# Redesigning a Three-Helix Minibinder, Mutation by Mutation

The target is a DUF2867 domain-containing protein from Rhodobacterales.

Target sequence: MMGIEAKEVPHTALLARYVQRPGCYTDAFMCRVRGDISLARFVAAFYTTPLFRLERGVLRVLLARRSTDRQAHALGAGDADSFAVWWMEARTADQLLLCDLSGRTRSWFMVVPRDGATQLWFGSAVVPPGAGIGTPTALARSPQRSRVLALLLAPHRIYSRALLASAARRINAPG

Starting binder, a 75-residue minibinder and the first template: GLADALDFFRRFYARNRERLRFGNRDGYDNYRRFREYARRFLRDFREYVRRNGDPLAELFYRFVRFFFLYYLYFR

Structure prediction before any mutation:
């Protein structure tokens, strides 16, 4: 049975550029699936699960932002540099780092082959809003922002685990 | 009902479509546009819910508020 483990962001992760940055939040989750799973297959599966299709429906209704399974596969394959409200910040053979349209969040994906299985990694970063030249770090630490982040952290971590688990199940599903 | 809600979304989108014209890699400006769009959506949808008095629409309003809040901070 596949388990979702909270992990520290590996040193080799594209997401590592946001670890230890003042005001940034980061997390990472990992699970294992059997077989040799490519980054392209992982990313395409992640964005085409029933759970993520629900999020795509919400984006369609509330933000008029449409997306298709073809577009998800194109992002996974490296044939496109954007999908829905995300665009590619960086990519390697085994990792993808996406930035949202507002520039405040990152989504990170990594695959690591291990002994006839593959580790699937999914992580996030939250970057403090709107720092212009000369904007004090104190604005990133406002009590109201800190309270909001604290309230949203548990739902976010639960949702992140659910997203990764759903991708793993989709990869394992026949057909 | 559903037809009325769909009409609200169509009208709201038409009035606010310029706020959804995001630039590639222009994150700060996109953030400000998204935040203003979300603020206006919540204001107008709250008023729609008030006028219609539908308990399901009230629950949906709470969901939308949570979605915009979560999306501004984590997605």
């Amino acid at each position: 049975m596949m388990g979702i483990e909270a992990k520290e962001v590996p040193h080799t992760a594209l997401l590592a550029r946001y670890v230890q940055r003042p005001g940034c939040y980061t997390d990472a989750f990992m699970c294992r699936v059997r077989g040799d799973i490519s980054l392209a297959r992982f990313v395409a599966a992640f964005y085409t699960t029933p759970l993520f299709r629900l999020e795509r429906g919400v984006l369609r209704v509330l933000l008029a932002r449409r997306s298709t399974d073809r577009q998800a596969h194109a992002l996974g394959a490296g044939d496109a540099d954007s999908f829905a409200v995300w665009w590619m910040e960086a990519r390697t053979a085994d990792q993808l780092l996406l930035c949202d349209l507002s520039g405040r969040t990152r989504s990170w994906f990594m695959v690591v082959p291990r002994d006839g299985a593959t580790q699937l990694w999914f992580g996030s970063a939250v970057v403090p809003p709107g720092a212009g030249i000369g904007t004090p770090t104190a604005l990133a630490r406002s009590p109201q922002r800190s309270r909001v982040l604290a309230l949203l952290l548990a739902p976010h971590r639960i949702y992140s685990r659910a997203l990764l688990a759903s991708a793993a199940r989709r990869i394992n599903a026949p057909g | 009902g559903l037809a009325d809600a769909l009409d609200f979304f169509r009208r709201f989108y038409a009035r606010n479509r310029e706020r959804l014209r995001f630039g590639n890699r222009d994150g700060y400006d996109n953030y400000r546009r998204f935040r203003e769009y979300a603020r206006r959506f919540l204001r107008d949808f709250r008023e729609y819910v008030r006028r219609n008095g539908d308990p399901l629409a009230e629950l949906f309003y709470r969901f939308v508020r949570f979605f915009f809040l979560y999306y501004l901070y984590f997605r």

Every structure and every effect on binding described here was computed by a structure prediction model, not measured in a lab.

## G27P + R75F

G27P + R75F yields a binder that, compared to the template, is predicted to grip the target less firmly. The binder's Gly27, in helix 2, only brushes the target around Leu101; Pro27 rests on the target's Gly103. Arg75, in the C-terminal loop, pairs its charge with the target's Glu55, while its backbone hydrogen-bonds to Trp86 and Thr105. Phe75 loses all of that and makes only glancing contacts. An uncharged ring cannot replace the salt bridge, which may explain the drop. The template stays as it was.

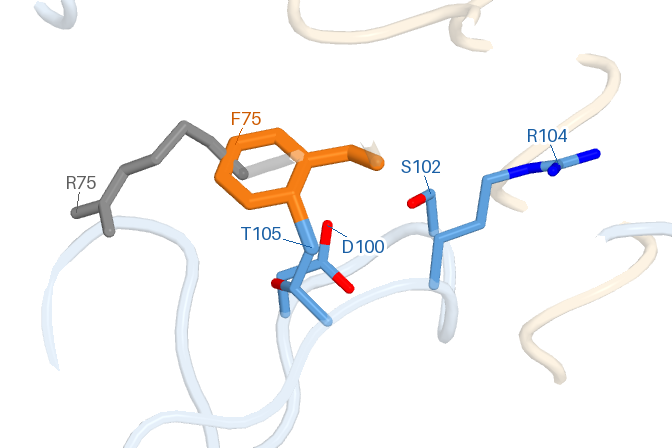
R75F, with the old side chain in gray, the new one in orange and the target's Asp100, Ser102, Arg104 and Thr105 in blue; the old binder is laid onto the new pose. Only one of the repeated predictions is pictured each time, with dashes for its possible hydrogen bonds; the text follows the consensus of the predictions, so the two can differ.

## F34D + Y71H

The F34D + Y71H variant is a weaker binder than the template, according to the model. Phe34, in helix 2, sits against the target's Leu63. Asp34 still touches Leu63 and gains a salt bridge with the target's Arg65. In helix 3, Tyr71 lies on Leu59, Val85 and Trp86; His71 keeps only Leu59 and Trp86. The whole pose shifts, and the binder's Phe22, Arg25 and Asn30 lose contacts with the target's Leu101 and Trp87. Perhaps a charged side chain sits poorly against greasy Leu63, even with Arg65 nearby. The template is kept.

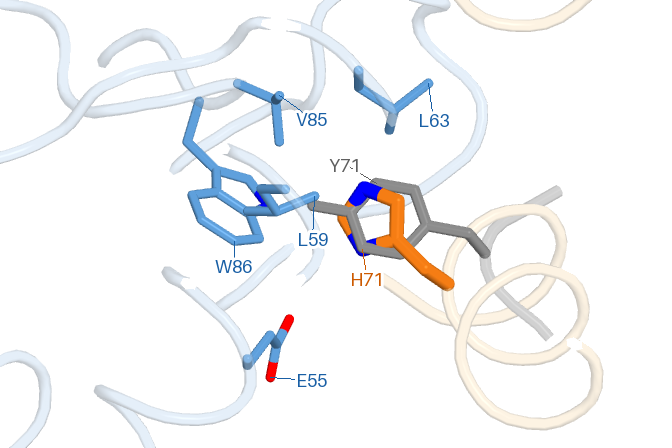
Y71H beside the target's Glu55, Leu59, Leu63, Val85 and Trp86.

## F9L + F68Y

Under F9L + F68Y, predicted affinity for the target holds steady. Phe9, in helix 1, packs against the target's Val61, whereas the smaller Leu9 just grazes it. Phe68, in helix 3, covers Leu63. Tyr68 covers both Leu62 and Leu63, and its side chain hydrogen-bonds to the backbone of Leu62. The binder's Tyr37 gives up that same bond, however, so one hydrogen bond seems to replace another. With no clear gain, the pair is not carried forward.

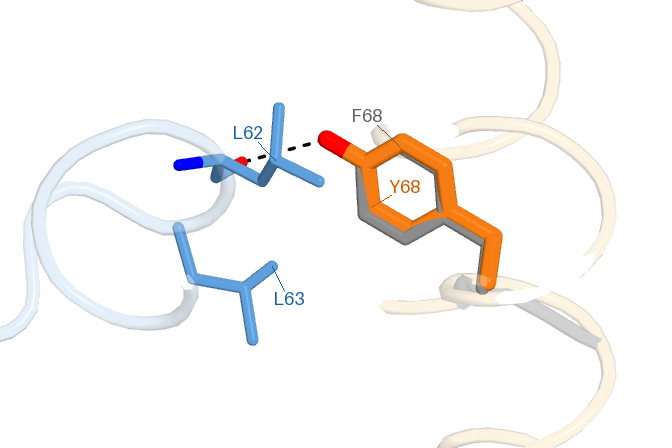
F68Y against the target's Leu62 and Leu63.

## L20M + F63L + L69V + Y73W

Modelled annotation for L20M + F63L + L69V + Y73W: affinity-reducing. Leu20 packs on the target's Leu63, but Met20 touches it only lightly. Phe63 lies on Val58, and Leu63 of the binder finds no lasting partner. Val69 keeps one faint contact, with Leu152. Trp73 still covers Arg145, Val148 and Leu152 and adds Arg104, but loses Leu149. Three of the four positions thus hold the target less well, probably because smaller or reshaped side chains fill the greasy surface less completely. The individual shares can't be separated, and the template remains.

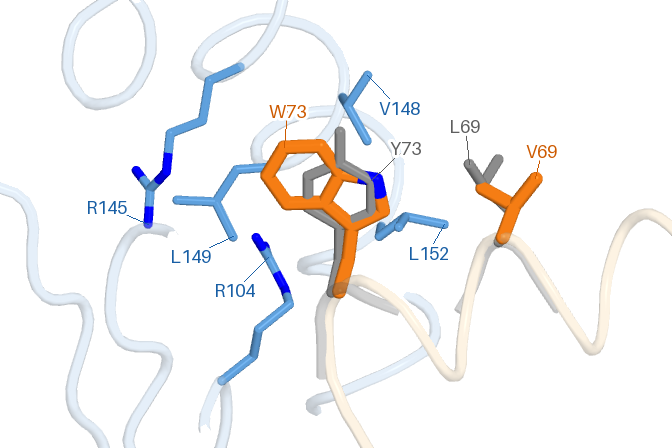
Y73W and L69V near the target's Arg104, Arg145, Val148, Leu149 and Leu152.

## Y13R + F68N

The predicted grip of the Y13R + F68N variant on the target loosens. Tyr13, in helix 1, grazes the target's Ala64, and Arg13 actually packs on it more closely. The losses are in helix 3: Phe68 covers Leu63, but Asn68 merely touches Leu62, and the neighboring Val64 and Phe67 let go of Leu62 too. A polar amide is a plausible misfit beside these leucines. The template is unchanged.

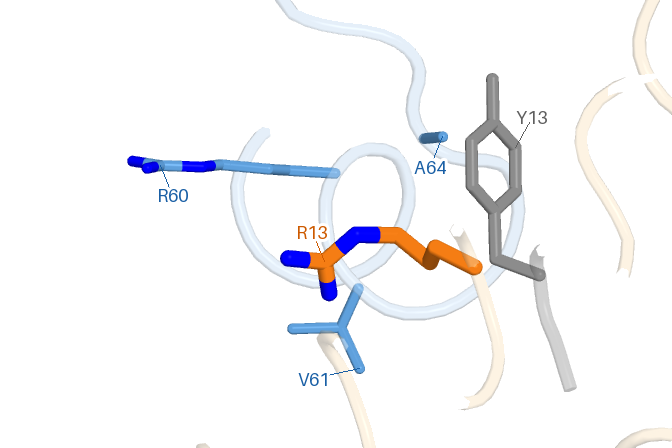
Y13R near the target's Arg60, Val61 and Ala64.

## V64L + R75M

V64L + R75M yields a binder that is expected to hold the target less firmly than the template does. Val64 and Leu64 both pack on the target's Leu62, so that contact survives. At the C-terminal loop, Met75 swaps Arg75's salt bridge with Glu55 and its backbone hydrogen bonds for light touches on six residues, including Val85 and Trp86. As with Phe75 earlier, the loss of charge opposite Glu55 is a reasonable suspect. Neither mutation is kept.

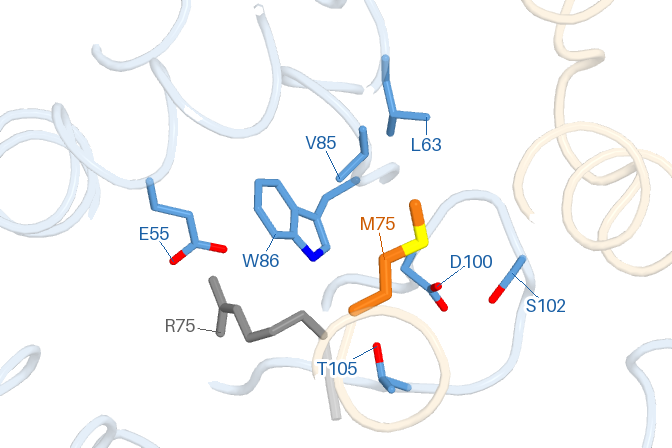
R75M beside the target's Glu55, Leu63, Val85, Trp86, Asp100, Ser102 and Thr105.

## R25M + N30Y

The R25M + N30Y variant is predicted to be a weaker binder than the template. Arg25, in the loop between helices 1 and 2, forms a salt bridge with the target's Asp81 and lies on Trp87; Met25 does neither. Asn30, in helix 2, hydrogen-bonds through its side chain to the backbone of Leu101. Tyr30 loses that bond but spreads over Leu101 and Ser102. The extra packing apparently doesn't make up for the lost polar contacts. The template carries on.

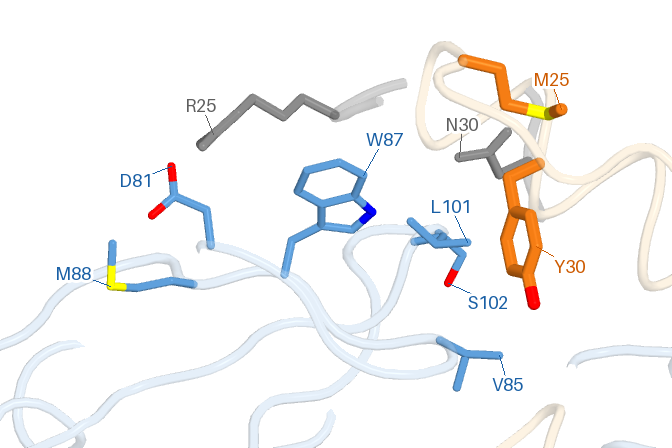
N30Y and R25M, with the target's Asp81, Val85, Trp87, Met88, Leu101 and Ser102.

## F22Y + Y37L

Under F22Y + Y37L, predicted affinity goes down. Phe22, in the first loop, packs on the target's Leu101, and so does Tyr22. The larger change is in helix 2, where Tyr37 packs on Leu63 and its side chain hydrogen-bonds to the backbone of Leu62. Leu37 has no group for such a bond and barely reaches Leu63. That loss probably matters more than the added hydroxyl at position 22, though the two were not tested apart. The template stands.

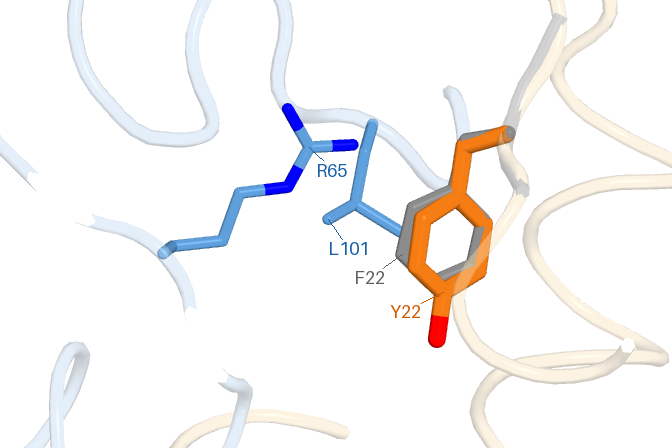
F22Y beside the target's Arg65 and Leu101.

## L69F + Y70L

Computed annotation for L69F + Y70L: affinity-reducing. Phe69, in helix 3, packs on the target's Leu152, which Leu69 only skims along with Val148. Next to it, Tyr70 hydrogen-bonds to His156 and packs on His156 and Tyr159. Leu70 keeps His156 as a packing partner but loses the hydrogen bond and Tyr159. A leucine has no polar group to offer the histidine, which may outweigh the gain at position 69. The template is retained.

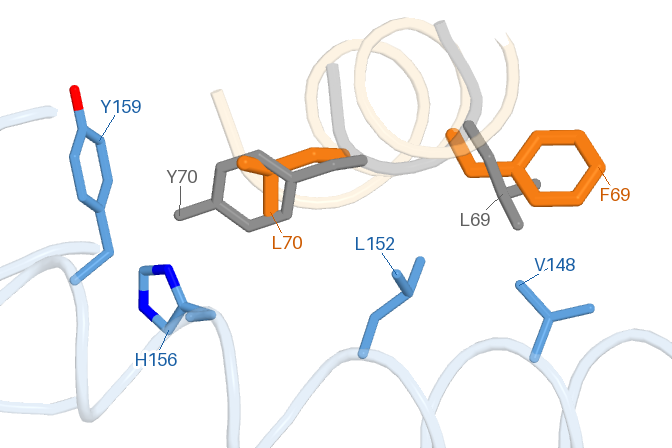
Y70L and L69F near the target's Val148, Leu152, His156 and Tyr159.

## L20M + R25D

The modelled grip of the L20M + R25D variant loosens. Met20 trades the target's Leu63 for Ala64. Asp25 loses both the salt bridge with Asp81 and the packing on Trp87, and finds no stable contact instead. Reversing the charge at position 25 puts a negative side chain in an area where the target is itself negative, a likely handicap. Still, either mutation could be responsible. The template does not change.

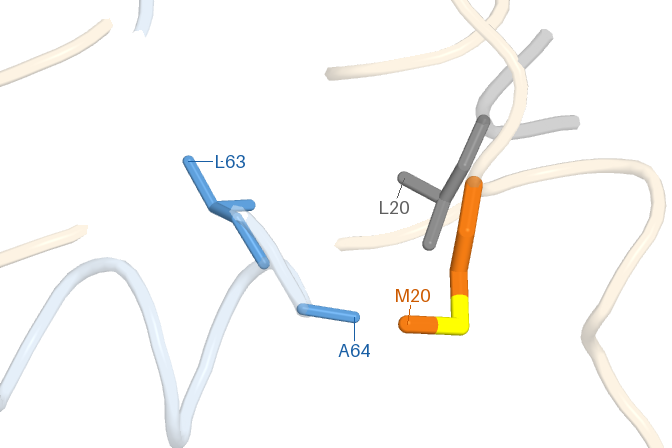
L20M with the target's Leu63 and Ala64.

## R25D + Y71R

R25D + Y71R yields a binder that is predicted to grip the target more firmly than the template, and it becomes the new template. Asp25 again makes no stable contact. Tyr71 gives up Val85 and Trp86, but Arg71 stays on Leu59 and forms a salt bridge with the target's Glu55. Elsewhere, Leu6 and Phe9 gain packing on Val61 and Leu62, while Asn30 loses its hold on Leu101. Since R25D was also part of a weaker design, the new charge pair at position 71 is the likelier source of the gain.

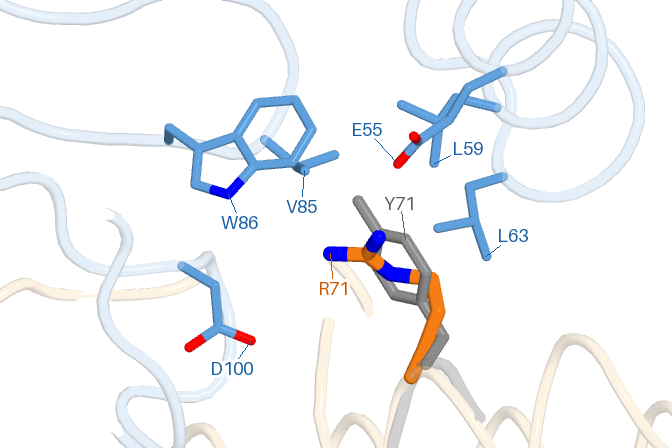
Y71R near the target's Glu55, Leu59, Leu63, Val85, Trp86 and Asp100.

## F41P + Y70F

The F41P + Y70F variant is predicted to be a far weaker binder than the template. Phe41, in helix 2, lightly touches the target's Leu62, and Tyr70 bonds to and packs on His156. For the mutant, the model settles on no reliable arrangement of the two proteins, so its contacts can't be compared. Proline tends to disrupt helices, which makes F41P a natural suspect, but the pair leaves this open. The template with Asp25 and Arg71 stays.

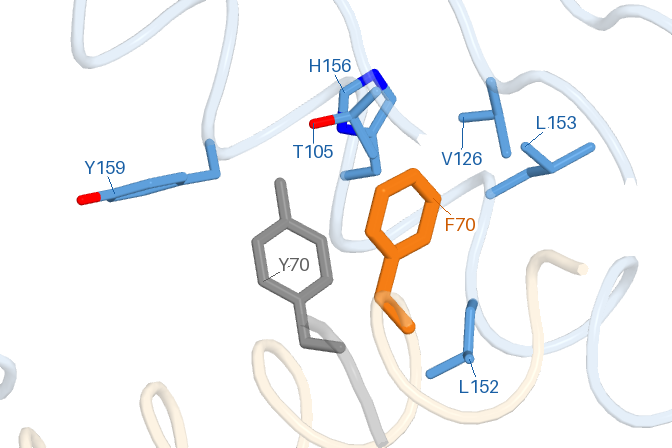
Y70F beside the target's Thr105, Val126, Leu152, Leu153, His156 and Tyr159.

## Y13D + L69M

Under Y13D + L69M, predicted affinity falls sharply. In the current template Tyr13 packs on the target's Ala64, while Asp13 scarcely meets it. Met69 improves on Leu69 locally by packing on Val148. Meanwhile Leu6, Phe34 and Tyr70 each lose a contact. A negative charge placed beside a small nonpolar residue may be unfavorable, but the contacts alone don't account for so large a drop. Neither mutation is adopted.

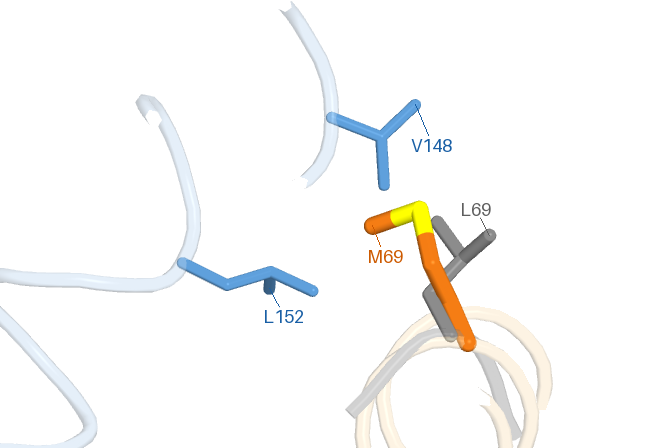
L69M with the target's Val148 and Leu152.

## E18R + N24P + F67W + R75F

Predicted annotation for E18R + N24P + F67W + R75F: affinity-enhancing. All four enter the new template. Residue 18 has no steady target contact before or after. Pro24, in the first loop, packs on the target's Trp87 and Ile133, where Asn24 only skims Trp87. Trp67 keeps all of Phe67's partners: Val58, Leu59, Leu62 and Leu63. Phe75 now packs on six residues, among them Leu59, Val85 and Leu101, and its backbone bonds to Thr105. Arg71 can already pair with Glu55, which perhaps frees position 75 for a greasy ring. The credit belongs to the set.

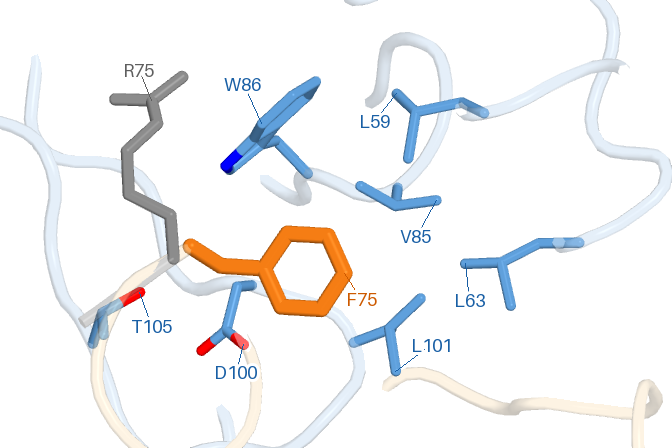
R75F among the target's Leu59, Leu63, Val85, Trp86, Asp100, Leu101 and Thr105.

## F41W + F74Q

The grip of the F41W + F74Q variant is expected to loosen. Trp41 packs on the target's Leu62 just as Phe41 does. Phe74, in the C-terminal loop, is buried among Tyr25, Val126, Leu149, Leu152 and His156; Gln74 leaves them all and merely touches Arg104. A polar side chain suits such a greasy pocket poorly, a likely reason for the decline. The four-mutation template is kept.

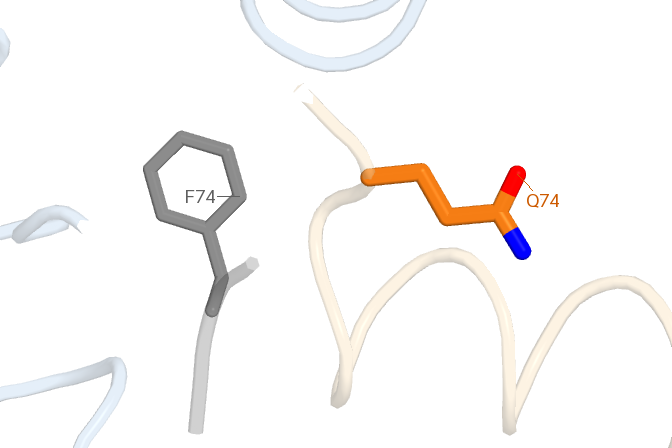
F74Q, with the old binder laid onto the new pose; no target residue is close enough to be drawn.

## P24A + Y73L

P24A + Y73L yields a binder with a predicted hold on the target less firm than the template's. Ala24 keeps Trp87 but loses Ile133. Leu73 still packs on Val148, Leu149 and Leu152 and picks up Arg145, yet gives up Arg104 and the hydrogen bond Tyr73 makes to Ser146. Both replacements are smaller, and leucine can't form that bond, so either could contribute. The template is unchanged.

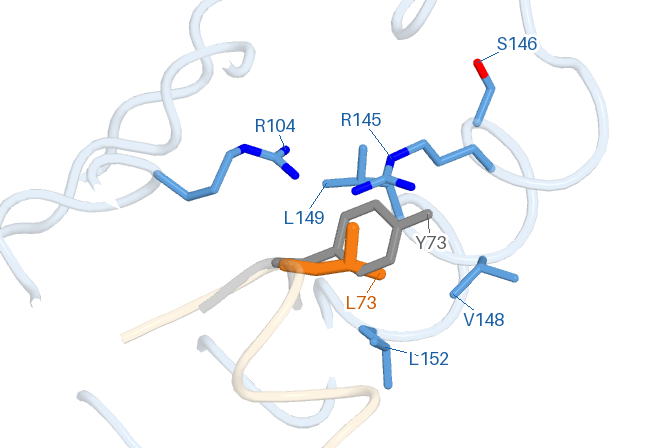
Y73L near the target's Arg104, Arg145, Ser146, Val148, Leu149 and Leu152.

## A5I + Y13Q

The A5I + Y13Q variant is, by prediction, a stronger binder than the template and takes its place. Residue 5, in helix 1, has no steady target contact as either alanine or isoleucine. Tyr13 packs on the target's Ala64 and hydrogen-bonds through its side chain to the backbone of Val61. Gln13 does both and also bonds to the backbone of Arg60. Phe9 regains packing on Leu62. The extra hydrogen bond is a plausible source of the gain, although A5I may help in ways the contacts don't show.

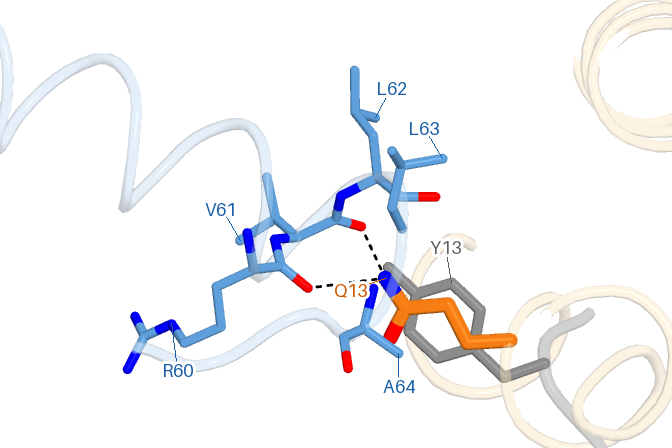
Y13Q beside the target's Arg60, Val61, Leu62, Leu63 and Ala64.

## G23D + F34L + W67E + Y70F

Under G23D + F34L + W67E + Y70F, modelled affinity goes down. Asp23 loses Gly23's faint contact with the target's Trp87. Leu34 only grazes Leu63 and Leu101, where Phe34 packs. Glu67 keeps Val58 and Leu62 but drops Leu59 and Leu63. Phe70 adds Leu152 and loses the hydrogen bond to His156. A charged side chain among leucines is one probable cost, but four mutations at once hide the individual shares. The template stands.

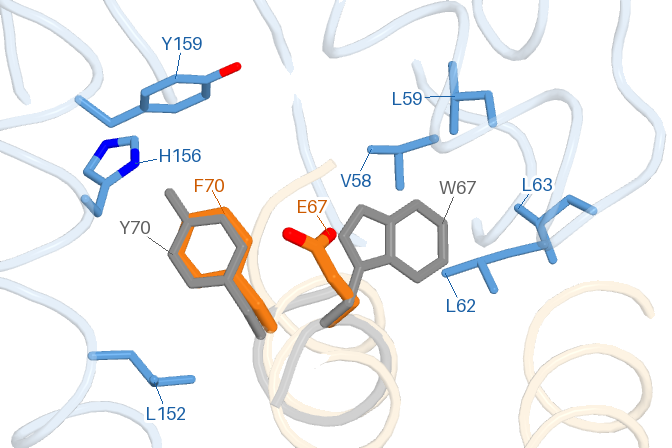
W67E and Y70F with the target's Val58, Leu59, Leu62, Leu63, Leu152, His156 and Tyr159.

## The final design

The best design overall is the template carrying A5I + Y13Q. Relative to the start it has A5I, Y13Q, E18R, N24P, R25D, F67W, Y71R and R75F, and it is predicted to bind far better.

Final binder sequence: GLADILDFFRRFQARNRRRLRFGPDDGYDNYRRFREYARRFLRDFREYVRRNGDPLAELFYRFVRFWFLYRLYFF

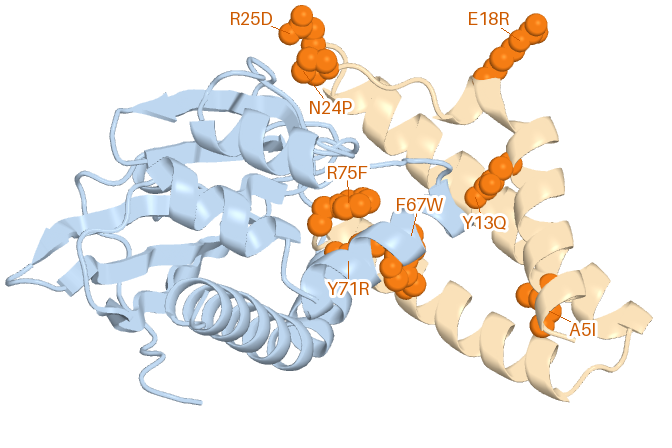
The whole final complex, with the target in pale blue, the binder in pale orange and the side chains that differ from the start as orange spheres.

## What this target wants from a binder

The predictions favor a broad greasy face on the binder, with a few well-placed polar contacts. Most mutations were tested in groups, so these lessons are tendencies.

The target's Val58, Leu59, Leu62 and Leu63 call for large nonpolar side chains. Phe34, Phe68 and Trp67 serve them in the final design, and designs that put Asp, Asn or Glu at these positions all come out weaker. Tyr is tolerated at position 68. Phe74 fills a second greasy pocket, around Leu149, Leu152 and His156, that seems a poor place for a polar side chain.

Several tyrosines appear to earn their place by combining a ring with a hydrogen bond: Tyr37 to the backbone of Leu62, and Tyr70 to His156. Every design that replaces either one is predicted to be weaker. Tyr73 also looks worth keeping, as neither Trp nor Leu comes with a gain.

The target's Glu55 wants a positive partner. Arg71 fills that role in the final design, and only alongside it does Phe75 appear in a stronger design; without it, designs with Phe75 or Met75 lose ground. At position 13, near Ala64, neutral Gln is favored, while the designs with Arg or Asp there fare worse.

The things to avoid, then, are charges facing the target's leucines, the loss of hydrogen bonds that greasy packing doesn't replace, and, more tentatively, proline in the middle of helix 2.